Substitutions in a minibinder against a bacterial globin

The target was a bacterial globin, possibly a single domain of the full protein: MELIISYFEPGARPEVTMPDKKLYEVLKEEGVRKLVGDHYACLRKSDISHLFPPDDAAFDLVTKHSADFFIQILGGPSYFNQNRGNPMLIKRHAPFTINPEGRVTWLQCYQEVLSKLQIDPVLILSFWNYINVFSHWMINTDNKTDPNTSGNPSSFKFSR

The starting design was a 66-residue minibinder: MKEYWLYSFEQMVEEFLDLFKEFGSNDDVIAELYDRAENATSPAERAFYLAMALMVEFMKKRAEEN

Predicted structure:
């Protein structure tokens, strides 16, 4: 079974299906935390590593919050709803662009991590279908022309 | 201070936590996200808030099942 990155028309919002709740049953909390932790470790070594908090404590807390999110989505306890922010981060409405290249890198790290799981492939596919489609919803490419159209995504800033 | 968020999932997660801190319930967070989407000043901003709202709807559904 091959995990394929899907591409959709910009602005399209194809239907998103929740992952199979049996994933939490099979993985347990420790399995989900390992899955997400192995992911973020991959992201930290990737071409988009500069987009993540450089401070280890801030990075670890973001990793924990993402794991809590996936624990709940996969049918586990509602830890994510109990979280109340990261007091070690200074929040900002920094300009950001969610671009197709960043999505691909994020998904490729999951391809690597998911390929190592020894569980029912149907469950792996349910998780993949969720992140594959939902990550497209998060692409928010500005319809305005980027002055640097050479494909250098680090030069684009969404300003307000 | 330093800009560190250009990838939407991680920013979305941190924004959820701020919203839950301020509003306290899934329903109130969903309502706020739809309001932000309606008042968004760009298609990119609107899309981001709608994606966040969908995620909170899924979170709410899971919480109700437990």
């Amino acid at each position: 079974m091959e995990l394929i990155i899907s591409y959709f028309e910009p602005g399209a919002r194809p239907e998103v299906t929740m992952p199979d709740k049996k994933l939490y049953e099979v993985l347990k909390e420790e399995g989900v935390r390992k899955l997400v932790g192995d992911h973020y470790a991959c992201l930290r070594k990737s071409d988009i590593s500069h987009l993540f908090p450089p401070d280890d404590a801030a990075f670890d807390l973001v990793t924990k919050h993402s794991a809590d999110f996936f624990i709940q989505i996969l049918g586990g306890p509602s830890y994510f709803n109990q979280n109340r922010g990261n007091p070690m981060l200074i929040k900002r409405h920094a300009p950001f662009t969610i671009n197709p290249e960043g999505r691909v890198t994020w998904l490729q790290c999951y391809q690597e991590v998911l390929s190592k799981l020894q569980i029912d492939p149907v469950l792996i596919l349910s998780f993949w279908n969720y992140i594959n489609v939902f990550s497209h919803w998060m692409i928010n490419t500005d319809n305005k022309t980027d002055p640097n159209t050479s494909g250098n995504p680090s030069s684009f800033k969404f300003s307000r | 201070m330093k800009e560190y968020w250009l990838y939407s999932f991680e920013q979305m997660v941190e924004e959820f936590l701020d919203l839950f801190k301020e509003f306290g319930s899934n329903d109130d967070v969903i309502a706020e996200l739809y309001d932000r989407a309606e008042n968004a000043t760009s298609p990119a901003e609107r899309a981001f808030y709608l994606a966040m709202a969908l995620m909170v709807e899924f979170m709410k559904k899971r919480a109700e099942e437990n």

The site on the target centred on a hydrophobic surface formed by Phe69, Phe80, Phe134, Trp137 and Met138, with polar and charged residues around it. The binder covered it mainly with helices 1 and 3. All structures and binding outcomes described here were computed rather than measured. Each candidate was built on the best design so far and compared with it, and every substitution was in the binder.

The first candidate was p.Arg62Leu, in helix 3. Arg62 lay against target Met18, Lys21, Gln72 and Ile73 and hydrogen-bonded to the target backbone at Pro19 and Ile73, with its positive charge close to that of Lys21. According to the prediction, the variant bound far worse than the starting design. It could not be placed reliably on the target. Leucine cannot make those side-chain hydrogen bonds, and losing them probably outweighed any relief from charge repulsion.

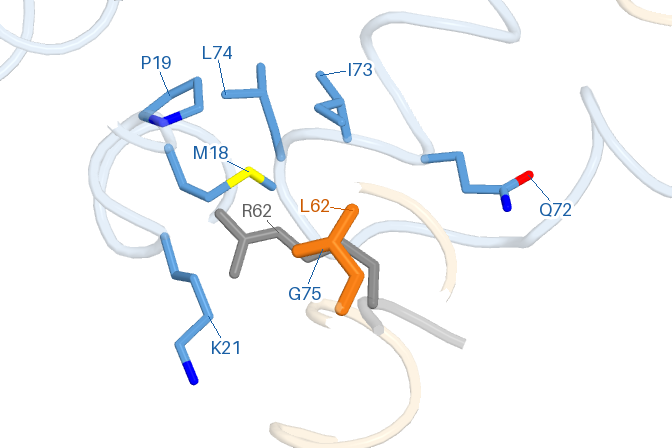
The p.Arg62Leu substitution, with the old side chain in gray, the new one in orange, and target residues including Met18, Pro19, Lys21 and Ile73 in blue. Here and below, any dashes link polar atoms that lie close in one sampled model; the description keeps to bonds found in a majority of the models.

Next came p.Asn26Ala, in helix 2, where Asn26 hydrogen-bonded to target Asn81. Against the starting design, it likely lost on binding by a wide margin. Again no dependable binding mode emerged. Alanine has neither the amide nor the reach of asparagine, which suggested that this contact helped position the binder.

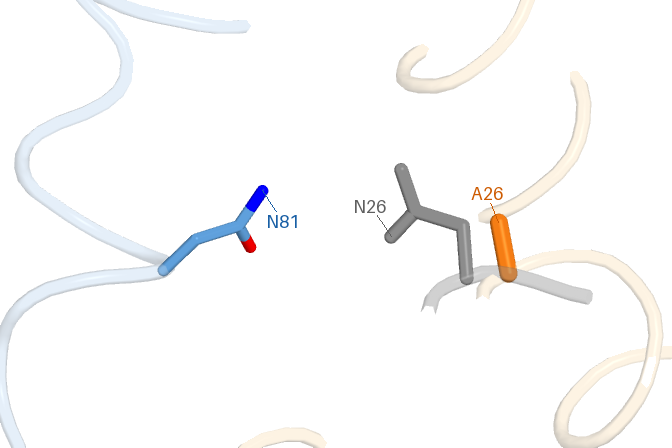
The p.Asn26Ala substitution beside target Asn81.

The p.Gly24Glu candidate changed a loop glycine that only grazed target Arg84. It likely favored complex formation, and it became the best design so far. Glu24 made no lasting target contact, but the binder shifted. Binder Glu15 gained a salt bridge with target Arg92, and binder Phe20 gained packing against target Asn81 and a backbone hydrogen bond to target Arg84, while contacts with target Ile90 and Lys91 disappeared. The benefit seemed indirect, perhaps because replacing a flexible glycine changed how the loop held the helices.

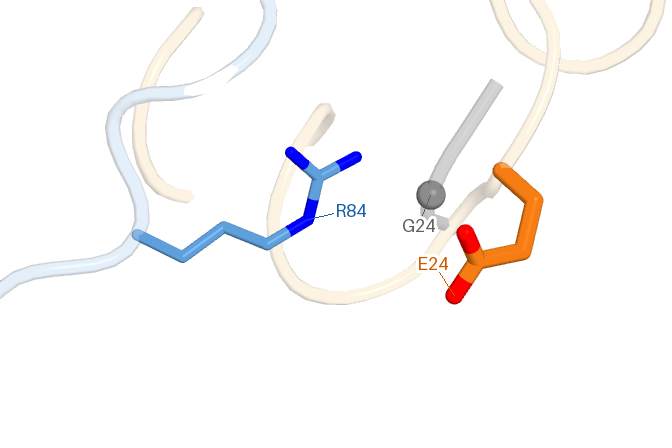
The p.Gly24Glu substitution with target Arg84.

The next candidate combined p.Ala44Glu and p.Phe48Leu in helix 3. Ala44 touched target Phe96 and Asn140, and Phe48 touched target Phe96 and Met138. Due to the pair, the modelled interaction was severely undermined. Glu44 kept the same neighbours, but Leu48 no longer reached Met138. The binder also moved, and helix 1 lost contacts with target Tyr40, Phe70 and Trp106. Either the added charge or the missing ring could have been responsible, and this candidate did not separate them.

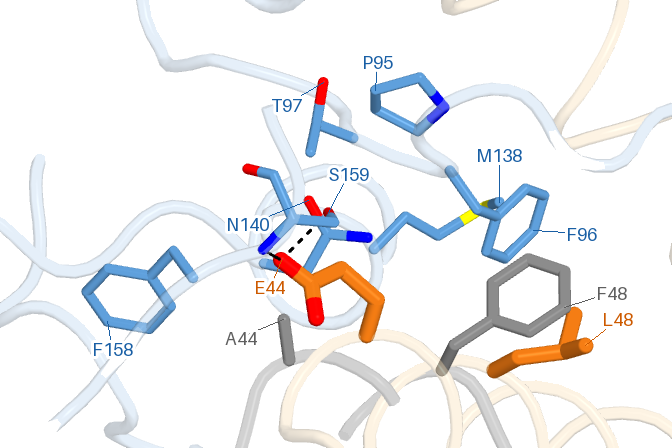
The p.Ala44Glu and p.Phe48Leu substitutions with target residues including Phe96, Met138 and Asn140.

With p.Phe48Ser, the same ring resting on target Phe96 and Met138 gave way to a small polar side chain. The variant was predicted to bind worse than the best design so far. Ser48 had no stable partner on the target, and the salt bridge from binder Glu15 to target Arg92 was among the losses elsewhere. Serine was probably too short and polar to cover this hydrophobic patch.

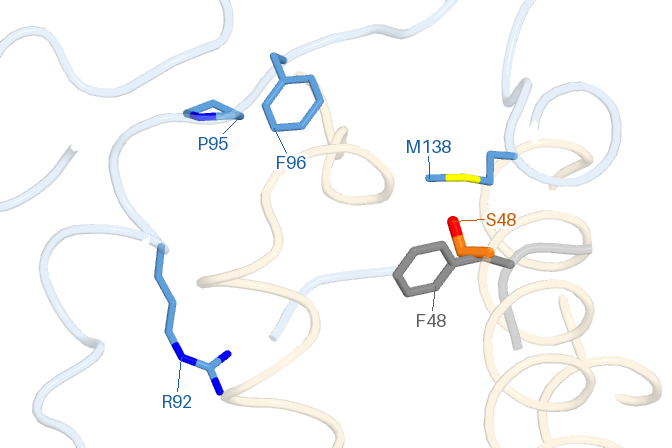
The p.Phe48Ser substitution with target Arg92, Pro95, Phe96 and Met138.

The p.Asn26Leu candidate replaced the hydrogen-bond partner of target Asn81 with a nonpolar residue of similar size. Against the best design so far, it likely lost on binding. Leu26 still leaned on Asn81 but could not hydrogen-bond to it. Together with the alanine result, this suggested that filling the space had some value and that the amide added more.

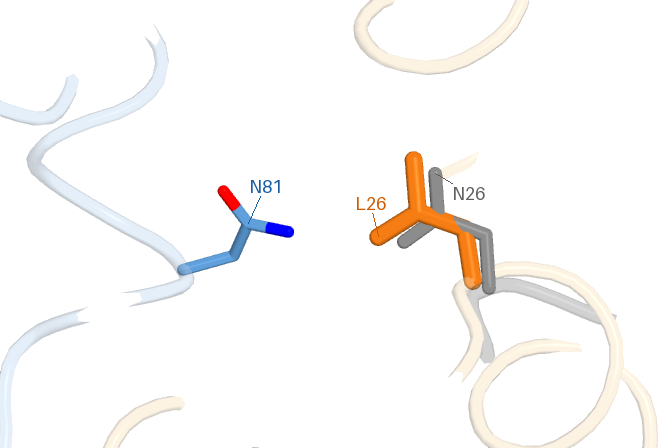
The p.Asn26Leu substitution beside target Asn81.

Then came p.Ala47Arg, at a helix 3 alanine that only brushed target Arg13 and Trp137. It likely favored complex formation and was carried forward with Glu24. Arg47 lay along target Trp137, hydrogen-bonded to the target backbone at Pro10 and Ile139, and formed a salt bridge with target Asp142, although binder Leu54 lost its own contact with Trp137. Arginine seemed to suit the spot because its long stem could pack while its charged tip reached partners beyond the range of alanine.

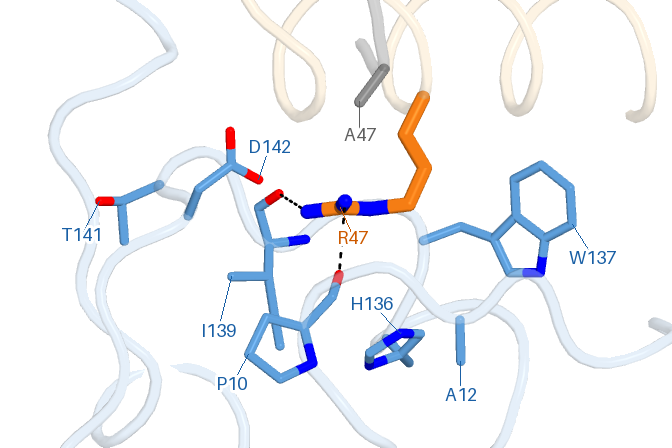
The p.Ala47Arg substitution with target residues including Pro10, Trp137, Ile139 and Asp142.

Another candidate paired p.Ala51Gly with p.Phe58Tyr, both in helix 3. Ala51 sat against target Phe134 and Trp137, and Phe58 against target Val16, Thr17, Met18 and Tyr130. Due to these substitutions, the predicted interaction was greatly weakened. No trustworthy complex was available to inspect. Glycine may have loosened the helix, or the tyrosine hydroxyl may have fitted poorly among largely nonpolar neighbours, but neither was tested alone.

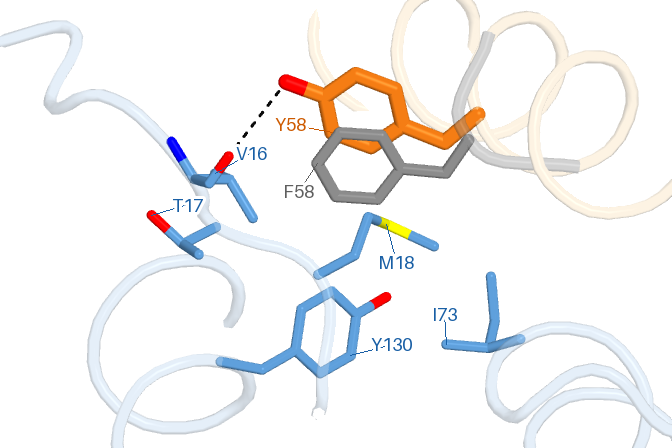
The p.Phe58Tyr substitution with target Val16, Thr17, Met18, Ile73 and Tyr130.

The substitutions p.Glu3Ser and p.Glu10Arg also came together. Glu3, in the N-terminal loop, had no regular target contact. Glu10, in helix 1, hydrogen-bonded to target Tyr40 and packed among target Tyr40, Phe52 and Val62. According to the prediction, this variant bound far worse than the best design so far. Ser3 only skimmed the target, while Arg10 gave up the glutamate's contacts for a hydrogen bond to the backbone of target Leu51. The binder shifted, and new contacts from its Trp5 did not compensate. A poor fit of the longer, oppositely charged arginine was plausible, though not isolated.

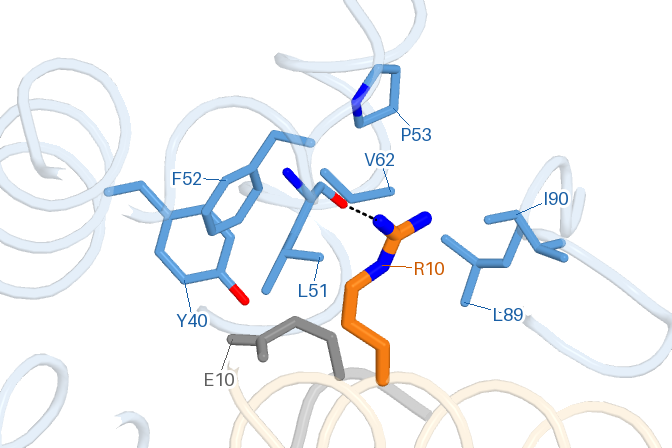
The p.Glu10Arg substitution with target residues including Tyr40, Leu51, Phe52 and Val62.

The p.Phe48Met candidate put a flexible hydrophobic chain in place of the ring touching target Phe96 and Met138. Against the best design so far, it likely lost heavily on binding. Met48 held no consistent target contact, and the binder moved, its nearby Pro43 and Glu45 parting from target Asp142 and Phe96. Since both serine and methionine fell short, the broad, rigid shape of phenylalanine probably mattered beyond hydrophobicity alone.

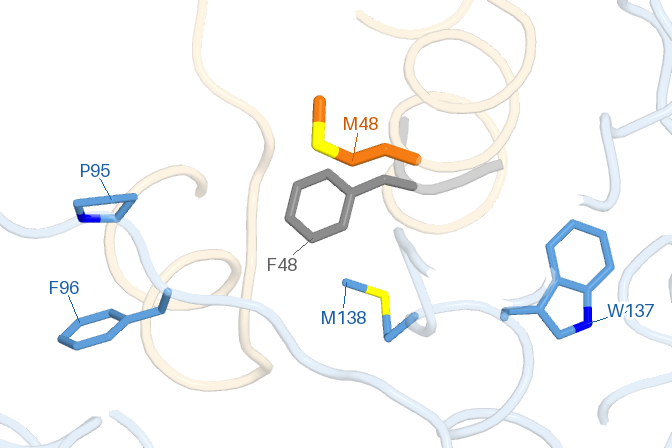
The p.Phe48Met substitution with target Pro95, Phe96, Trp137 and Met138.

Next were p.Glu3Ala and p.Tyr49Phe together. Glu3 had no settled target partner, and Tyr49 in helix 3 made only glancing contact with target Phe96. The pair likely disfavored complex formation. Neither new residue engaged the target steadily, and binder Glu45 lost its packing against Phe96. These small contact changes did not clearly explain the result.

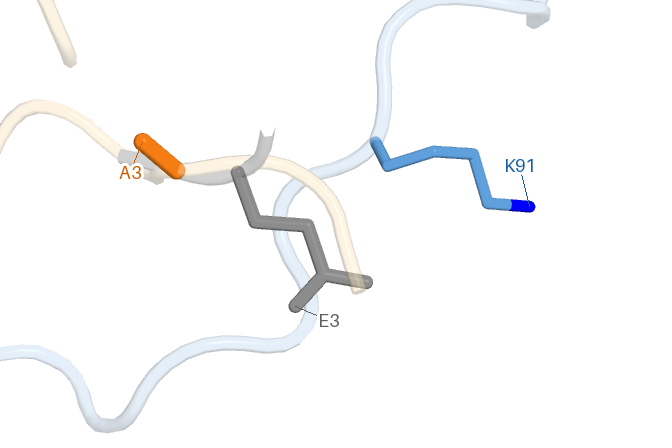
The p.Glu3Ala substitution with target Lys91.

The p.Met59Leu candidate altered a helix 3 residue nestled among target Phe69, Gln72, Ile73 and Phe80. The predicted strength of the interaction was essentially undisturbed, and the best design so far stayed as it was. Leu59 kept those neighbours and made a backbone hydrogen bond to Gln72, while a shift of the binder traded some contacts for others. The pocket apparently accepted either hydrophobic side chain.

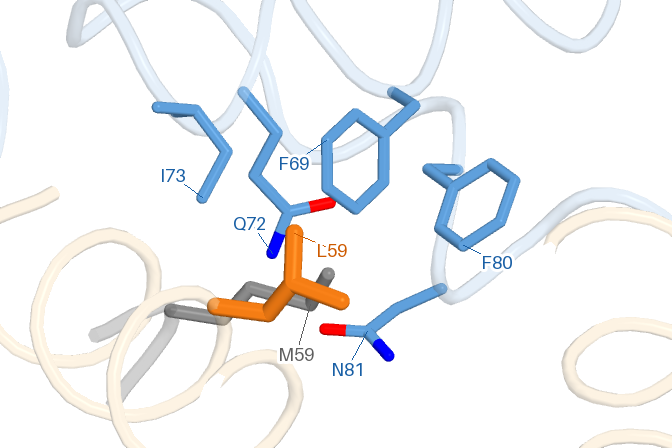
The p.Met59Leu substitution with target Phe69, Gln72, Ile73, Phe80 and Asn81.

The following candidate joined p.Glu10Gln, at the hydrogen-bond partner of target Tyr40, with p.Phe58Leu, at the ring touching target Val16, Thr17, Met18 and Tyr130. It was predicted to bind worse than the best design so far. Gln10 kept the glutamate's contacts and added a hydrogen bond to the backbone of target Val62, whereas Leu58 lost Thr17 and Tyr130. The binder shifted, and its Glu65 lost a salt bridge with target Lys21. This hinted at looser packing near the end of helix 3, though removing the charge at binder position 10 could also have contributed.

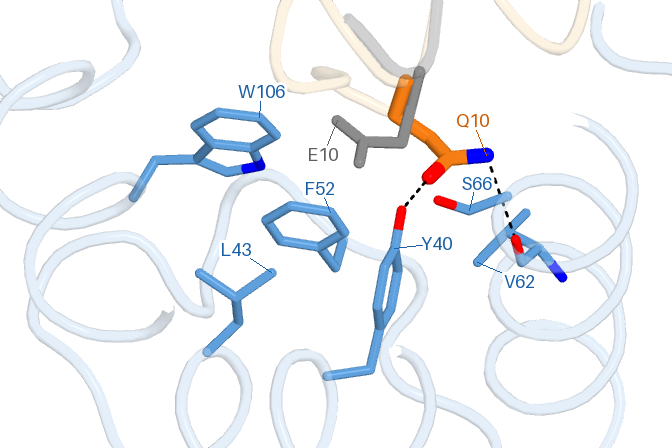
The p.Glu10Gln substitution with target residues including Tyr40, Phe52, Val62 and Trp106.

With p.Arg47Tyr, a ring replaced the arginine that engaged target Pro10, Trp137, Ile139 and Asp142. Against the best design so far, it likely lost on binding. Tyr47 rested only on target Arg13, without the hydrogen bonds or salt bridge. The advantage of arginine over both alanine and tyrosine thus seemed to come from its reach and charged tip more than its bulk.

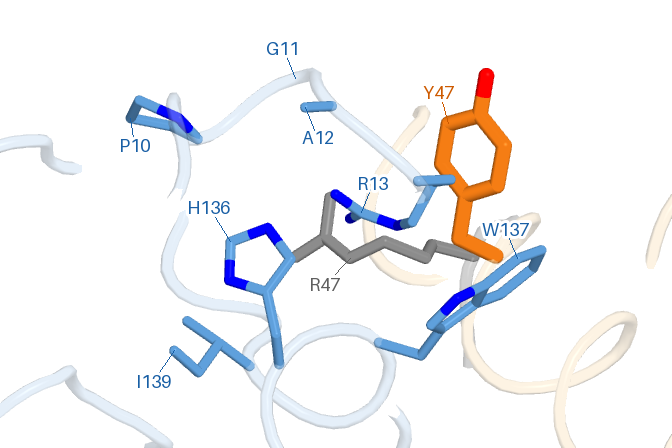
The p.Arg47Tyr substitution with target residues including Pro10, Arg13, Trp137 and Ile139.

The p.Ala51Ile candidate enlarged the residue facing target Phe134 and Trp137. It likely disfavored complex formation strongly. Ile51 touched the same rings, but binder Pro43 and Glu45 lost their contacts with target Asp142 and Phe96. The branched side chain may have acted as a wedge, holding the start of helix 3 away from the target.

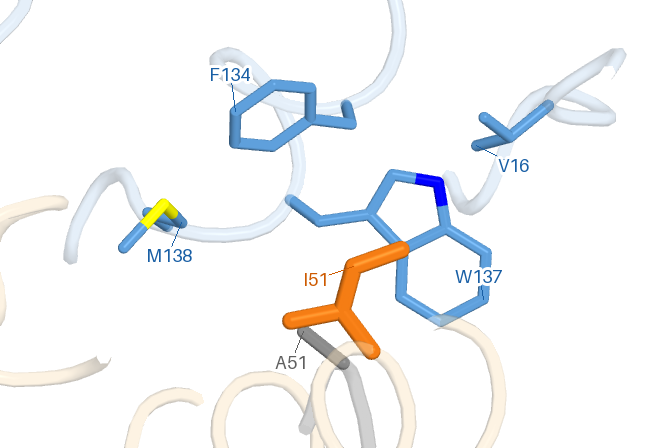
The p.Ala51Ile substitution with target Val16, Phe134, Trp137 and Met138.

Then p.Ala44Glu was tried alone. In the best design so far, Ala44 lay against target Asn140 and Thr141 and made a backbone hydrogen bond to target Asp142. Due to this substitution, the computed interaction was badly undermined. Glu44 still touched Asn140 but brought its negative charge close to Asp142, the salt-bridge partner of binder Arg47. Repulsion and crowding were likely causes. The glutamate might also have hurt in the earlier pair with p.Phe48Leu, although its surroundings differed there.

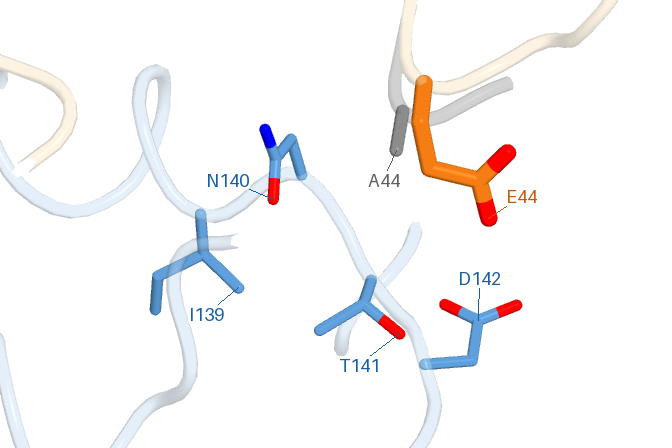
The p.Ala44Glu substitution with target Ile139, Asn140, Thr141 and Asp142.

A further candidate combined p.Trp5Pro with p.Met59Leu. Trp5, in the N-terminal loop, touched target Ala94, and Met59 sat among target Phe69, Gln72, Ile73 and Phe80. According to the prediction, the variant bound better than the best design so far, and both substitutions were kept. Leu59 made the same contacts as when tried alone, and Pro5 lightly brushed target His50, Leu51 and Phe52. Beside it, binder Tyr4 gained packing against target Ala58, and binder Leu6 gained a backbone hydrogen bond to target Asn99. Because p.Met59Leu alone had tied, the gain probably came from the proline or from the combination. Proline restricts the backbone and may have settled the loop into a useful shape.

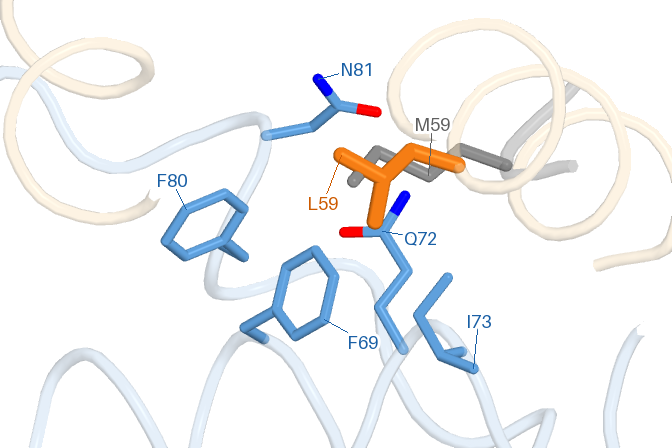
The p.Met59Leu substitution among target Phe69, Gln72, Ile73, Phe80 and Asn81.

The best design overall carried p.Trp5Pro, p.Gly24Glu, p.Ala47Arg and p.Met59Leu. It was predicted to bind far better than the start, with a confidently modelled interface. Its sequence was: MKEYPLYSFEQMVEEFLDLFKEFESNDDVIAELYDRAENATSPAERRFYLAMALMVEFLKKRAEEN

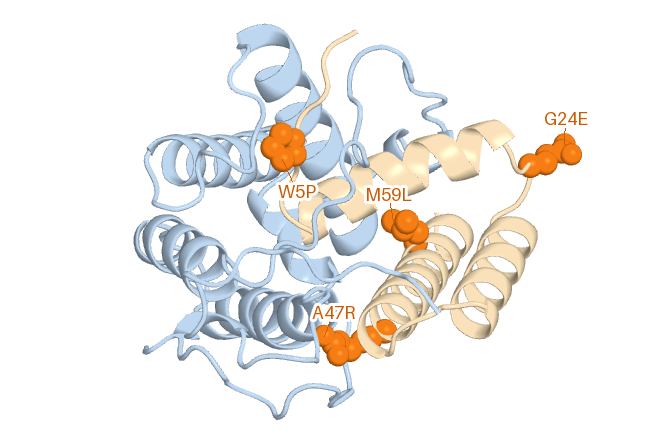
The whole final complex, with the target in pale blue, the binder in pale orange, and the side chains that differ from the start as orange spheres.

Taken together, the predictions favored a hydrophobic binder face with well-placed polar anchors around it. Binder Phe9, Met12, Phe16 and Met55 covered the aromatic surface around target Phe69, though none was varied. Along binder helix 3, the preference was for phenylalanine at 48, small alanines at 44 and 51, and either methionine or leucine at 59. The favored anchors were binder Arg47 by target Asp142, binder Arg62 on the target backbone, and binder Asn26 opposite target Asn81. Binder Glu10 and Phe58 also looked worth keeping, although they were changed only in pairs, and Glu24 and Pro5 in the binder's loops seemed to help indirectly. The predictions argued against negative charge at binder position 44, bulk at 51, loss of the ring at 48, and anchor replacements that gave up their hydrogen bonds.